Side-chain substitutions in a minibinder against an anti-anti-sigma factor

The site examined on this Catenuloplanes atrovinosus anti-anti-sigma factor posed a problem of mixed chemistry. Nonpolar helical surface lay between an acidic loop and exposed arginines, so a binder had to cover hydrophobic groups while accommodating charges of both signs. All structures and binding effects described here were model predictions, and experiments might show otherwise.

Target sequence: MTMSFTGDLDTDTAQEFSAAVLRTVDAHREPSVRIDLADVDFLAAAGVRALRHCQQYATGQGRRLVVCNPQPSVRHVLEIAAALDLLETAG

Starting sequence of the 86-residue binder: MAKKKSKKKKKKEKKKKIEEKLKKASEFIEEFKKRGFKNEFTEKYFKELKKEFKEVKKSGSEEAMDALLEFLDRFLRYLRRELKAQ

Predicted structure:
């Protein structure tokens, strides 16, 4: 199942983002949750932390959480944060 | 062994470390600007790290402070690499 998010993922939006993802994980039984980042223009450190929190929550539910379609700048932030493992195609 | 540091003292030390790393990051960014290499990504990312620090100071979350320290270490390494790559 795939969620999408539009806009910046930063200190102002990270908590609402996390809450929405956790609600979606709770509402669905699919083994994988994919977060589509195509419309995310900026990913701050708080956003990466939120993604990690969501991933850990999903893992605790026996589910896999991955991200996909990062714009080049967002992918770069994931690399800086040592969070490329969140990408669907990474190991 | 002596007793572990109190939570308050440990938080104070982490805040000081974050401040030092933010200062160092600012210095790298200013050097980048002086060389004529404007990078909107690094400036926006640094601004957000400062904003995150303000929130972490209010919450007092040590987990958030630890995460911010790790990001800052990686960000400083990135800035150093970018200066070399020009």
């Amino acid at each position: 199942m795939t969620m999408s998010f539009t806009g910046d993922l930063d200190t102002d939006t990270a908590q609402e983002f996390s809450a929405a993802v956790l609600r979606t994980v709770d509402a669905h039984r699919e083994p994988s949750v994919r977060i589509d980042l195509a419309d995310v223009d900026f990913l701050a450190a708080a956003g990466v932390r939120a993604l990690r929190h969501c991933q850990q929550y999903a893992t605790g539910q026996g589910r896999r959480l991955v991200v996909c379609n990062p714009q080049p700048s967002v992918r770069h932030v994931l690399e800086i944060a040592a969070a490329l493992d969140l990408l669907e195609t990474a190991g | 062994m002596a007793k572990k540091k109190s939570k308050k003292k440990k938080k104070k030390e982490k805040k000081k470390k974050i401040e030092e790393k933010l200062k160092k990051a600012s210095e790298f960014i200013e050097e980048f600007k002086k060389r004529g290499f404007k990078n909107e990504f690094t400036e926006k990312y640094f601004k957000e790290l400062k904003k995150e620090f303000k929130e972490v100071k209010k919450s007092g979350s040590e987990e958030a402070m630890d995460a911010l320290l790790e990001f800052l270490d990686r960000f400083l390494r990135y800035l150093r690499r970018e200066l070399k790559a020009q």

The binder met the target through its second helix, including positions 41 to 55, and its third, including positions 71 to 78. Each variant was made from the best design so far and compared with it. Substitutions always refer to the binder.

1. Introduced into this binder, F71→W was a predicted setback for binding. F71, on the third helix, had rested against target A45, V48 and A81, whereas the tryptophan variant could not be placed reliably. The larger indole may have exceeded the available space.

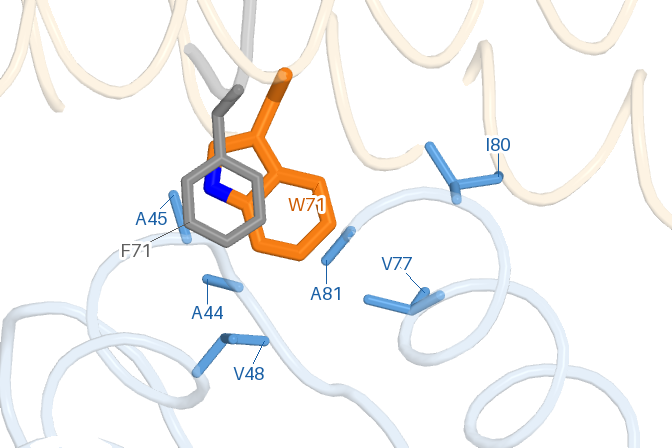
F71→W near target A45, V48 and A81, with the old side chain gray, the new one orange and target residues blue. Only one of the repeated predictions is pictured each time, with dashes for its possible hydrogen bonds; the description keeps to bonds found in a majority of the models.

2. Binding was evaluated for F41→I/F71→E, which was predicted to help greatly. On the second helix, F41 had touched target H76, V77 and I80, while I41 met S73 and H76. E71 retained only the contact with target A45. Binder Y45 and F75 now reached target I80, although binder E52 lost its contacts with target A46 and binder R74 lay less closely against target A81. Removing aromatic bulk may have let the helices settle differently, but neither substitution could be credited alone. Both were carried forward.

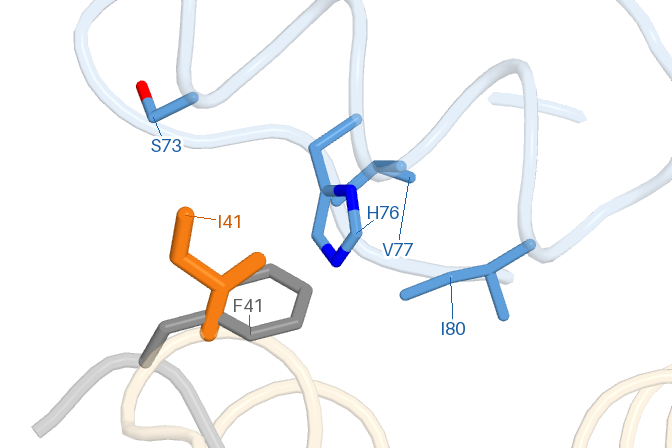
F41→I beside target S73, H76, V77 and I80.

3. With Y45→S/F75→L in place, the binder was predicted to fall far short of the best design so far. Binder Y45 had covered target A44, A45, V77 and I80, and F75 had also touched I80. No dependable complex emerged, plausibly because the smaller side chains left this nonpolar patch poorly covered.

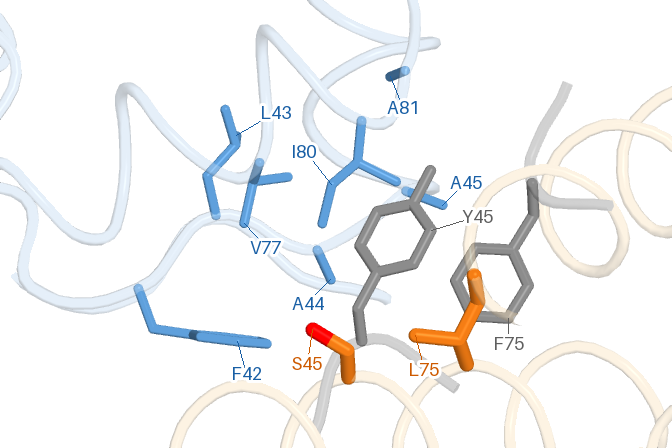
Y45→S/F75→L near target A44, A45, V77 and I80.

4. Per the model, I41→Y/E52→M probably impaired recognition severely, and the binding arrangement became uncertain. Binder I41 had lain against target S73 and H76, while E52, further along the second helix, had formed a salt bridge with target R49. Tyrosine restored aromatic bulk and methionine removed the charge, so either could have been responsible.

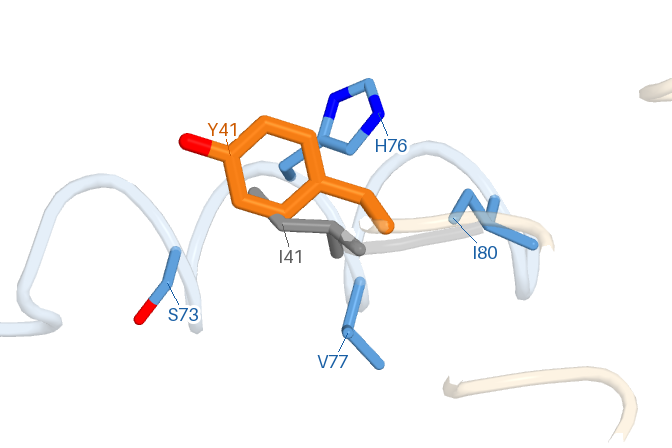
I41→Y near target S73 and H76, with the variant superimposed on the earlier design's pose.

5. The K51→F variant was predicted to engage the target less strongly than the best design so far. On the second helix, a salt bridge to target D12 gave way to a contact between the phenyl ring and target T11. This apparently did not compensate for losing a charge pair at the acidic loop.

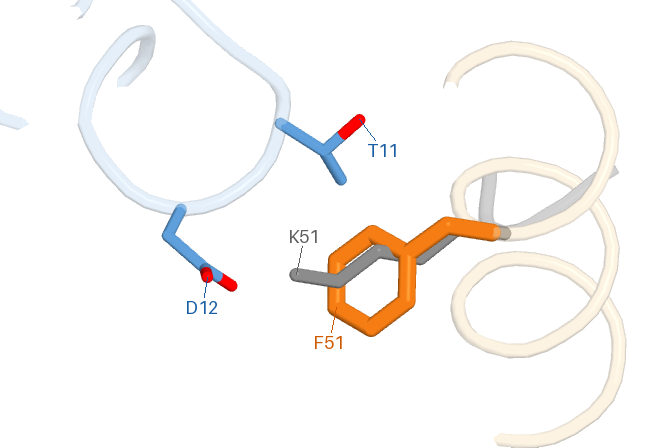
K51→F beside target T11 and D12.

6. Predicted engagement by the K44→W/E52→Q variant waned sharply, leaving no reliable placement. Binder K44, on the second helix, had leaned on target F42. Tryptophan may have crowded that loop, and glutamine, although close to glutamate in size, lacked the charge that had paired with target R49.

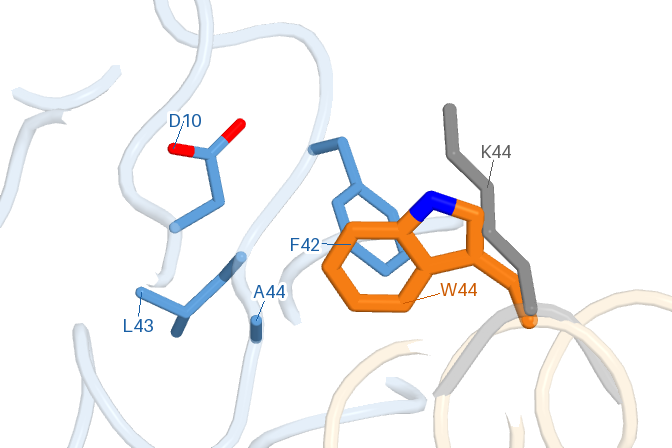
K44→W near target D10 and F42, overlaid on the earlier design's pose.

7. Introducing Y45→W/E52→D was a large predicted setback, with the complex left uncertain. Tryptophan enlarged the ring that had covered target A45, V77 and I80. Aspartate preserved the negative charge but, being one methylene shorter, may have struggled to reach target R49.

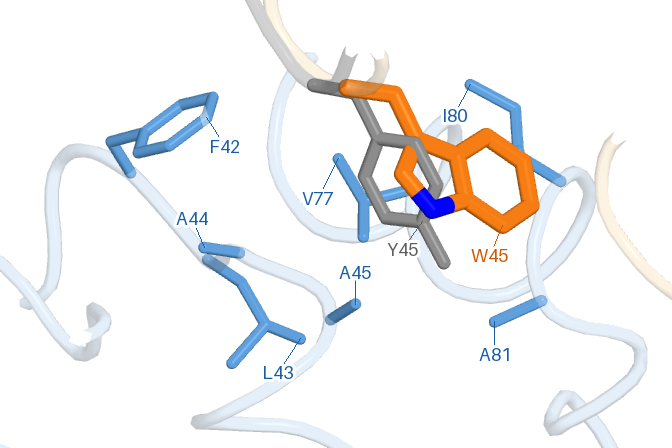
Y45→W near target A45, V77 and I80, overlaid on the earlier design's pose.

8. Binding was evaluated for E52→D/F75→K, which hurt it greatly in the prediction and yielded no trustworthy arrangement. Besides shortening the partner of target R49 again, this variant put a charge where a phenyl ring had met target I80. Burying lysine against a hydrocarbon is generally costly, though the two effects were not separated.

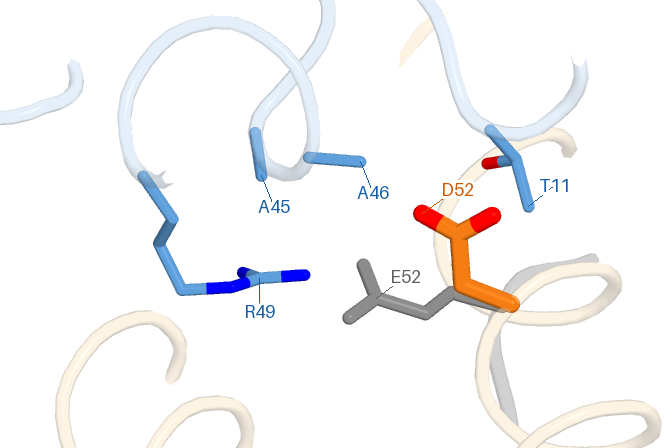
E52→D near target A46 and R49, overlaid on the earlier design's pose.

9. With K44→A/Y45→R/K51→F/E52→R in place, the modelled binder fell far below the best design so far and could not be positioned with confidence. These second-helix residues had contacted, respectively, target F42, the patch around V77, D12 and R49. K51→F had already been unfavorable alone, and the arginines introduced positive charge toward both nonpolar surface and another arginine.

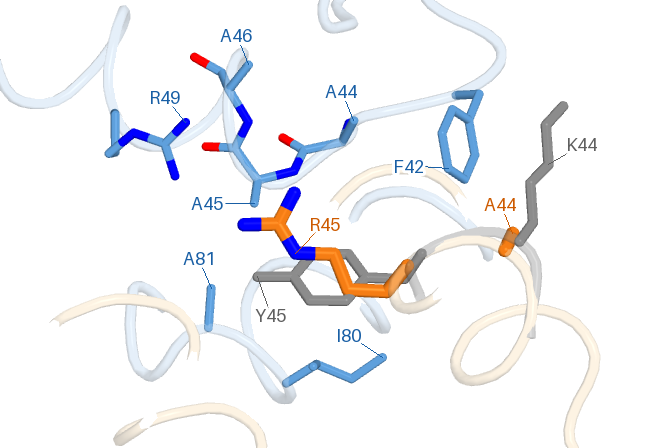
Y45→R/K44→A near target F42, A44, A45 and I80, overlaid on the earlier design's pose.

10. According to the model, Y45→M/Y78→T probably did severe harm to recognition, and no reliable complex formed. Binder Y78, on the third helix, had hydrogen-bonded to target H76 and, like Y45, touched target I80. Threonine was probably too short to do the same, while flexible methionine may have replaced the broad ring of Y45 poorly.

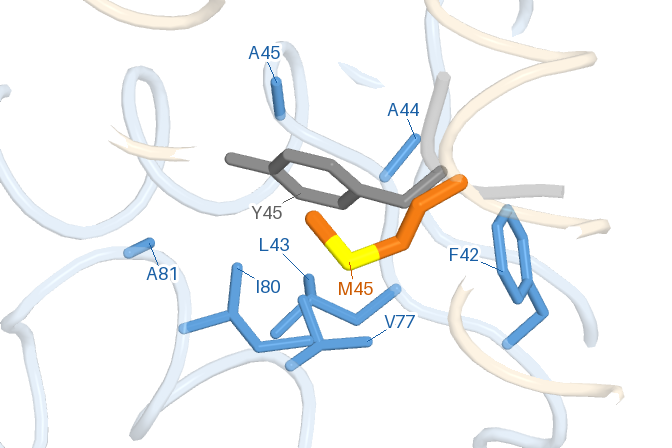
Y45→M near target A44, A45, V77 and I80.

11. The K51→I variant bound less strongly in the model than the best design so far. Isoleucine made no lasting target contact, the salt bridge to target D12 disappeared, and binder E48 lost its hydrogen bond to target T11. Together with K51→F, this suggested that position 51 needed charge more than hydrophobic bulk.

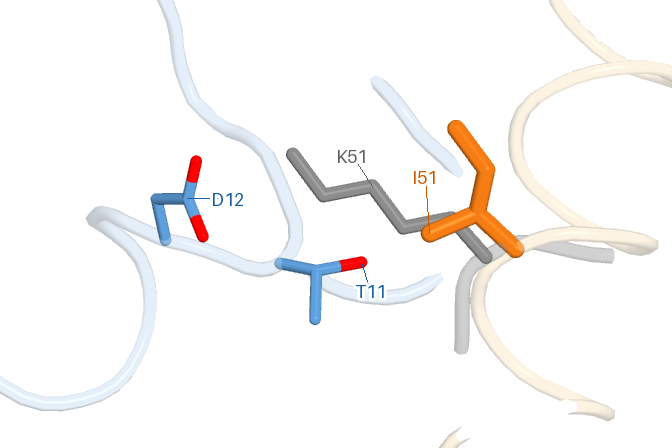
K51→I beside target T11 and D12.

12. Computed engagement by the E71→S variant intensified. Where glutamate had touched target A45, serine hydrogen-bonded to target R49, and the gain came despite loss of the bond between binder E48 and target T11. Considering the earlier phenylalanine and tryptophan, a small polar side chain seemed to fit here best. S71 was carried forward.

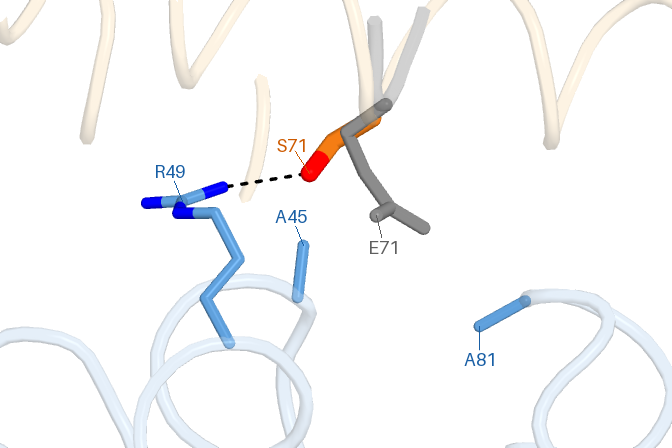
E71→S near target A45, R49 and A81.

13. Introduced alone, E52→R was a major predicted setback, and the binder's placement became uncertain. The reversal replaced the salt-bridge partner of target R49 with a like charge, probably turning attraction into repulsion. It implicated position 52 directly, as the earlier combined substitutions could not.

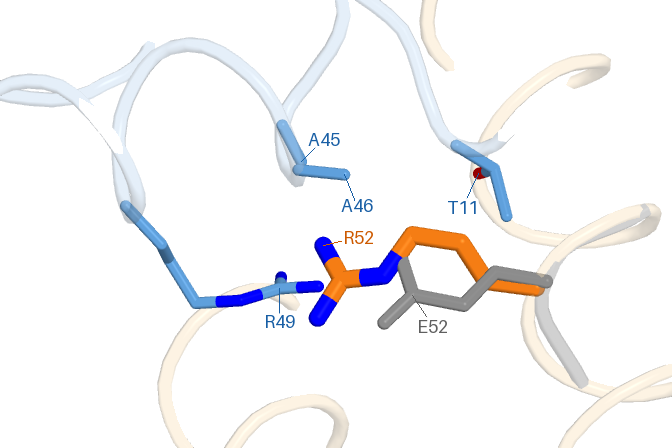
E52→R near target A46 and R49, overlaid on the earlier design's pose.

14. Binding was evaluated for N39→T/K44→R/E55→R/F75→M, which was predicted to help. Binder E55, on the second helix, had sat near the like charge of target D12, whereas R55 formed a salt bridge with it and touched target T11. R44 kept the contact with target F42 and added a salt bridge to target D8. M75 still met target I80, while loop position 39 lost a marginal contact with target H76. Binder E48 regained its hydrogen bond to target T11, and binder E82 no longer approached the like charge of target E79. Better charge matching was a plausible explanation, although no substitution was isolated. All four were carried forward.

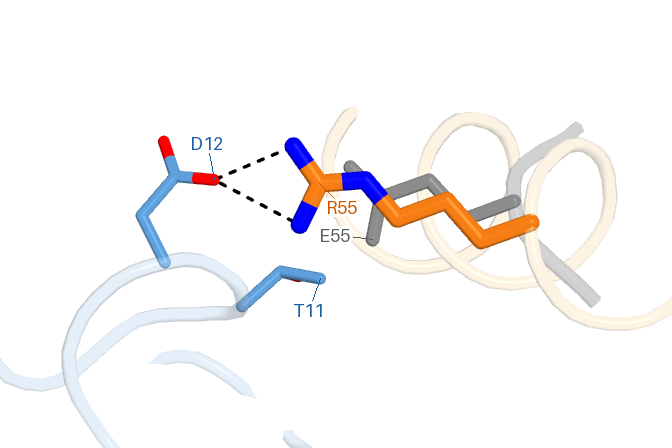
E55→R beside target T11 and D12.

15. With R74→P in place, the modelled binder appeared to match the best design so far. On the third helix, R74 had hydrogen-bonded to the backbone of target A81 and A82 but lay near the positive target R52. Proline kept only the contact with A81, so lost bonds and relieved repulsion may have offset each other. It was not retained.

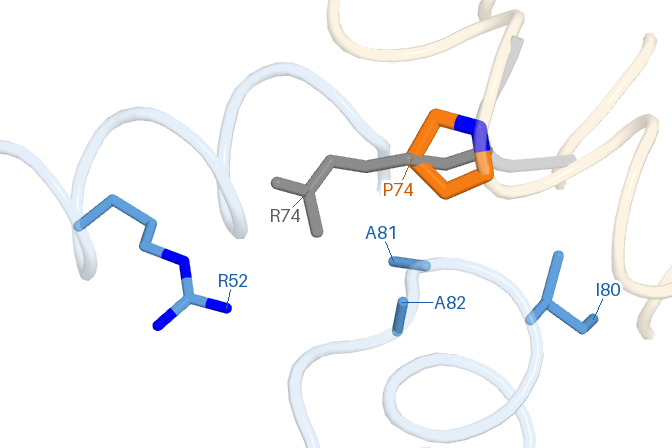
R74→P near target R52, A81 and A82.

16. Per the model, K8→A/R74→P probably left recognition intact. Position 8, on the binder's first helix, had no persistent target contact with either side chain, and proline again kept only its contact with target A81. Neither substitution was adopted.

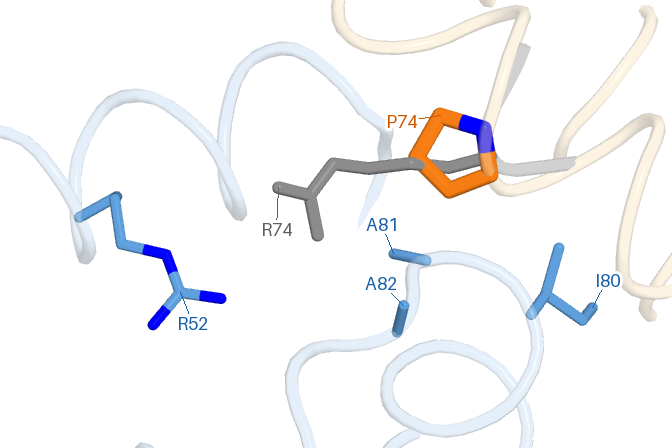
R74→P, from the K8→A/R74→P variant, near target R52, A81 and A82.

17. The A67→G variant was predicted to engage the target about as strongly as the best design so far. Removing this third-helix methyl group left only a glancing contact with target R49, while binder E52 gained one with target T11. The methyl seemed to contribute little, and A67 remained.

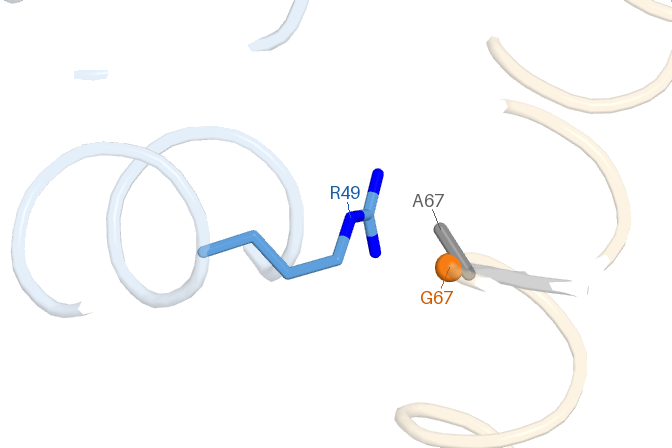
A67→G beside target R49.

18. Predicted engagement by the D66→N variant persisted essentially unchanged. Neither the acid nor the amide at this third-helix position made a lasting target contact, which probably explained the indifference to charge. D66 remained.

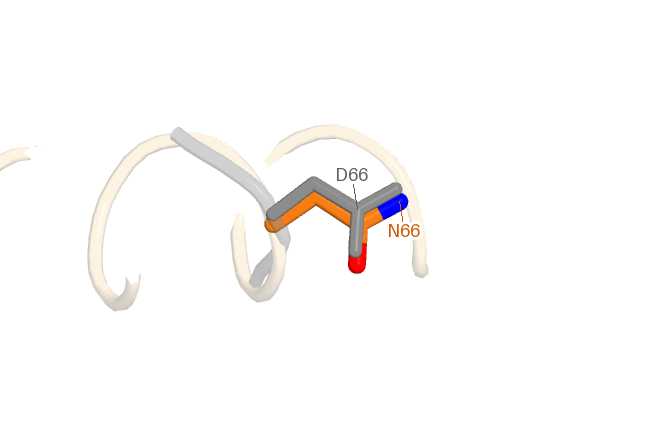
D66→N, with no target residue near enough to be drawn.

The best design overall was variant 14, carrying N39→T/F41→I/K44→R/E55→R/F71→S/F75→M relative to the start. Its interface was modelled with confidence, and its predicted binding was far better than that of the starting design.

Final sequence: MAKKKSKKKKKKEKKKKIEEKLKKASEFIEEFKKRGFKTEITERYFKELKKEFKRVKKSGSEEAMDALLESLDRMLRYLRRELKAQ

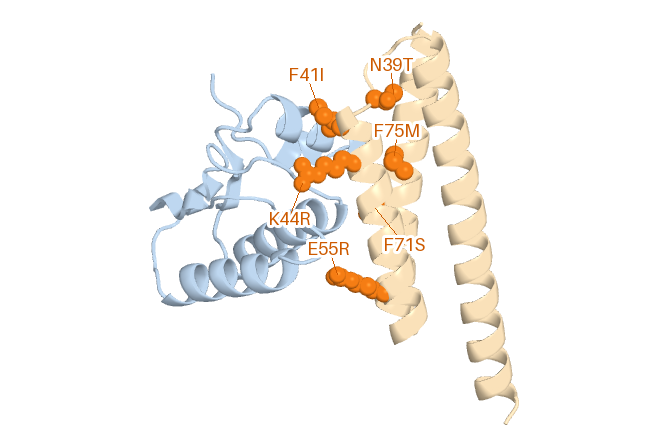
The final complex, with the target pale blue, the binder pale orange and side chains differing from the start as orange spheres.

The predictions favored a binder with a nonpolar center and charges matched to the target around it. Binder I41, Y45, M75 and Y78 covered the target surface around H76, V77 and I80, with Y78 also hydrogen-bonding to H76. Every variant replacing Y45 fared much worse, though always alongside other substitutions. At the acidic loop, the favored design offered long positive side chains, R44 toward target D8 and K51 and R55 toward target D12, while binder E48 hydrogen-bonded to target T11. Target R49 was best served by glutamate at binder position 52 and a small hydrogen-bonding serine at 71.

Binder positions 8, 66, 67 and 74 tolerated the substitutions tried without predicted gain. The clearest features to avoid were tryptophan at 71, hydrophobic replacements for K51 and positive charge at 52. Combined variants also argued, less directly, against shortening or neutralizing E52 and against placing charge on the nonpolar patch around target I80.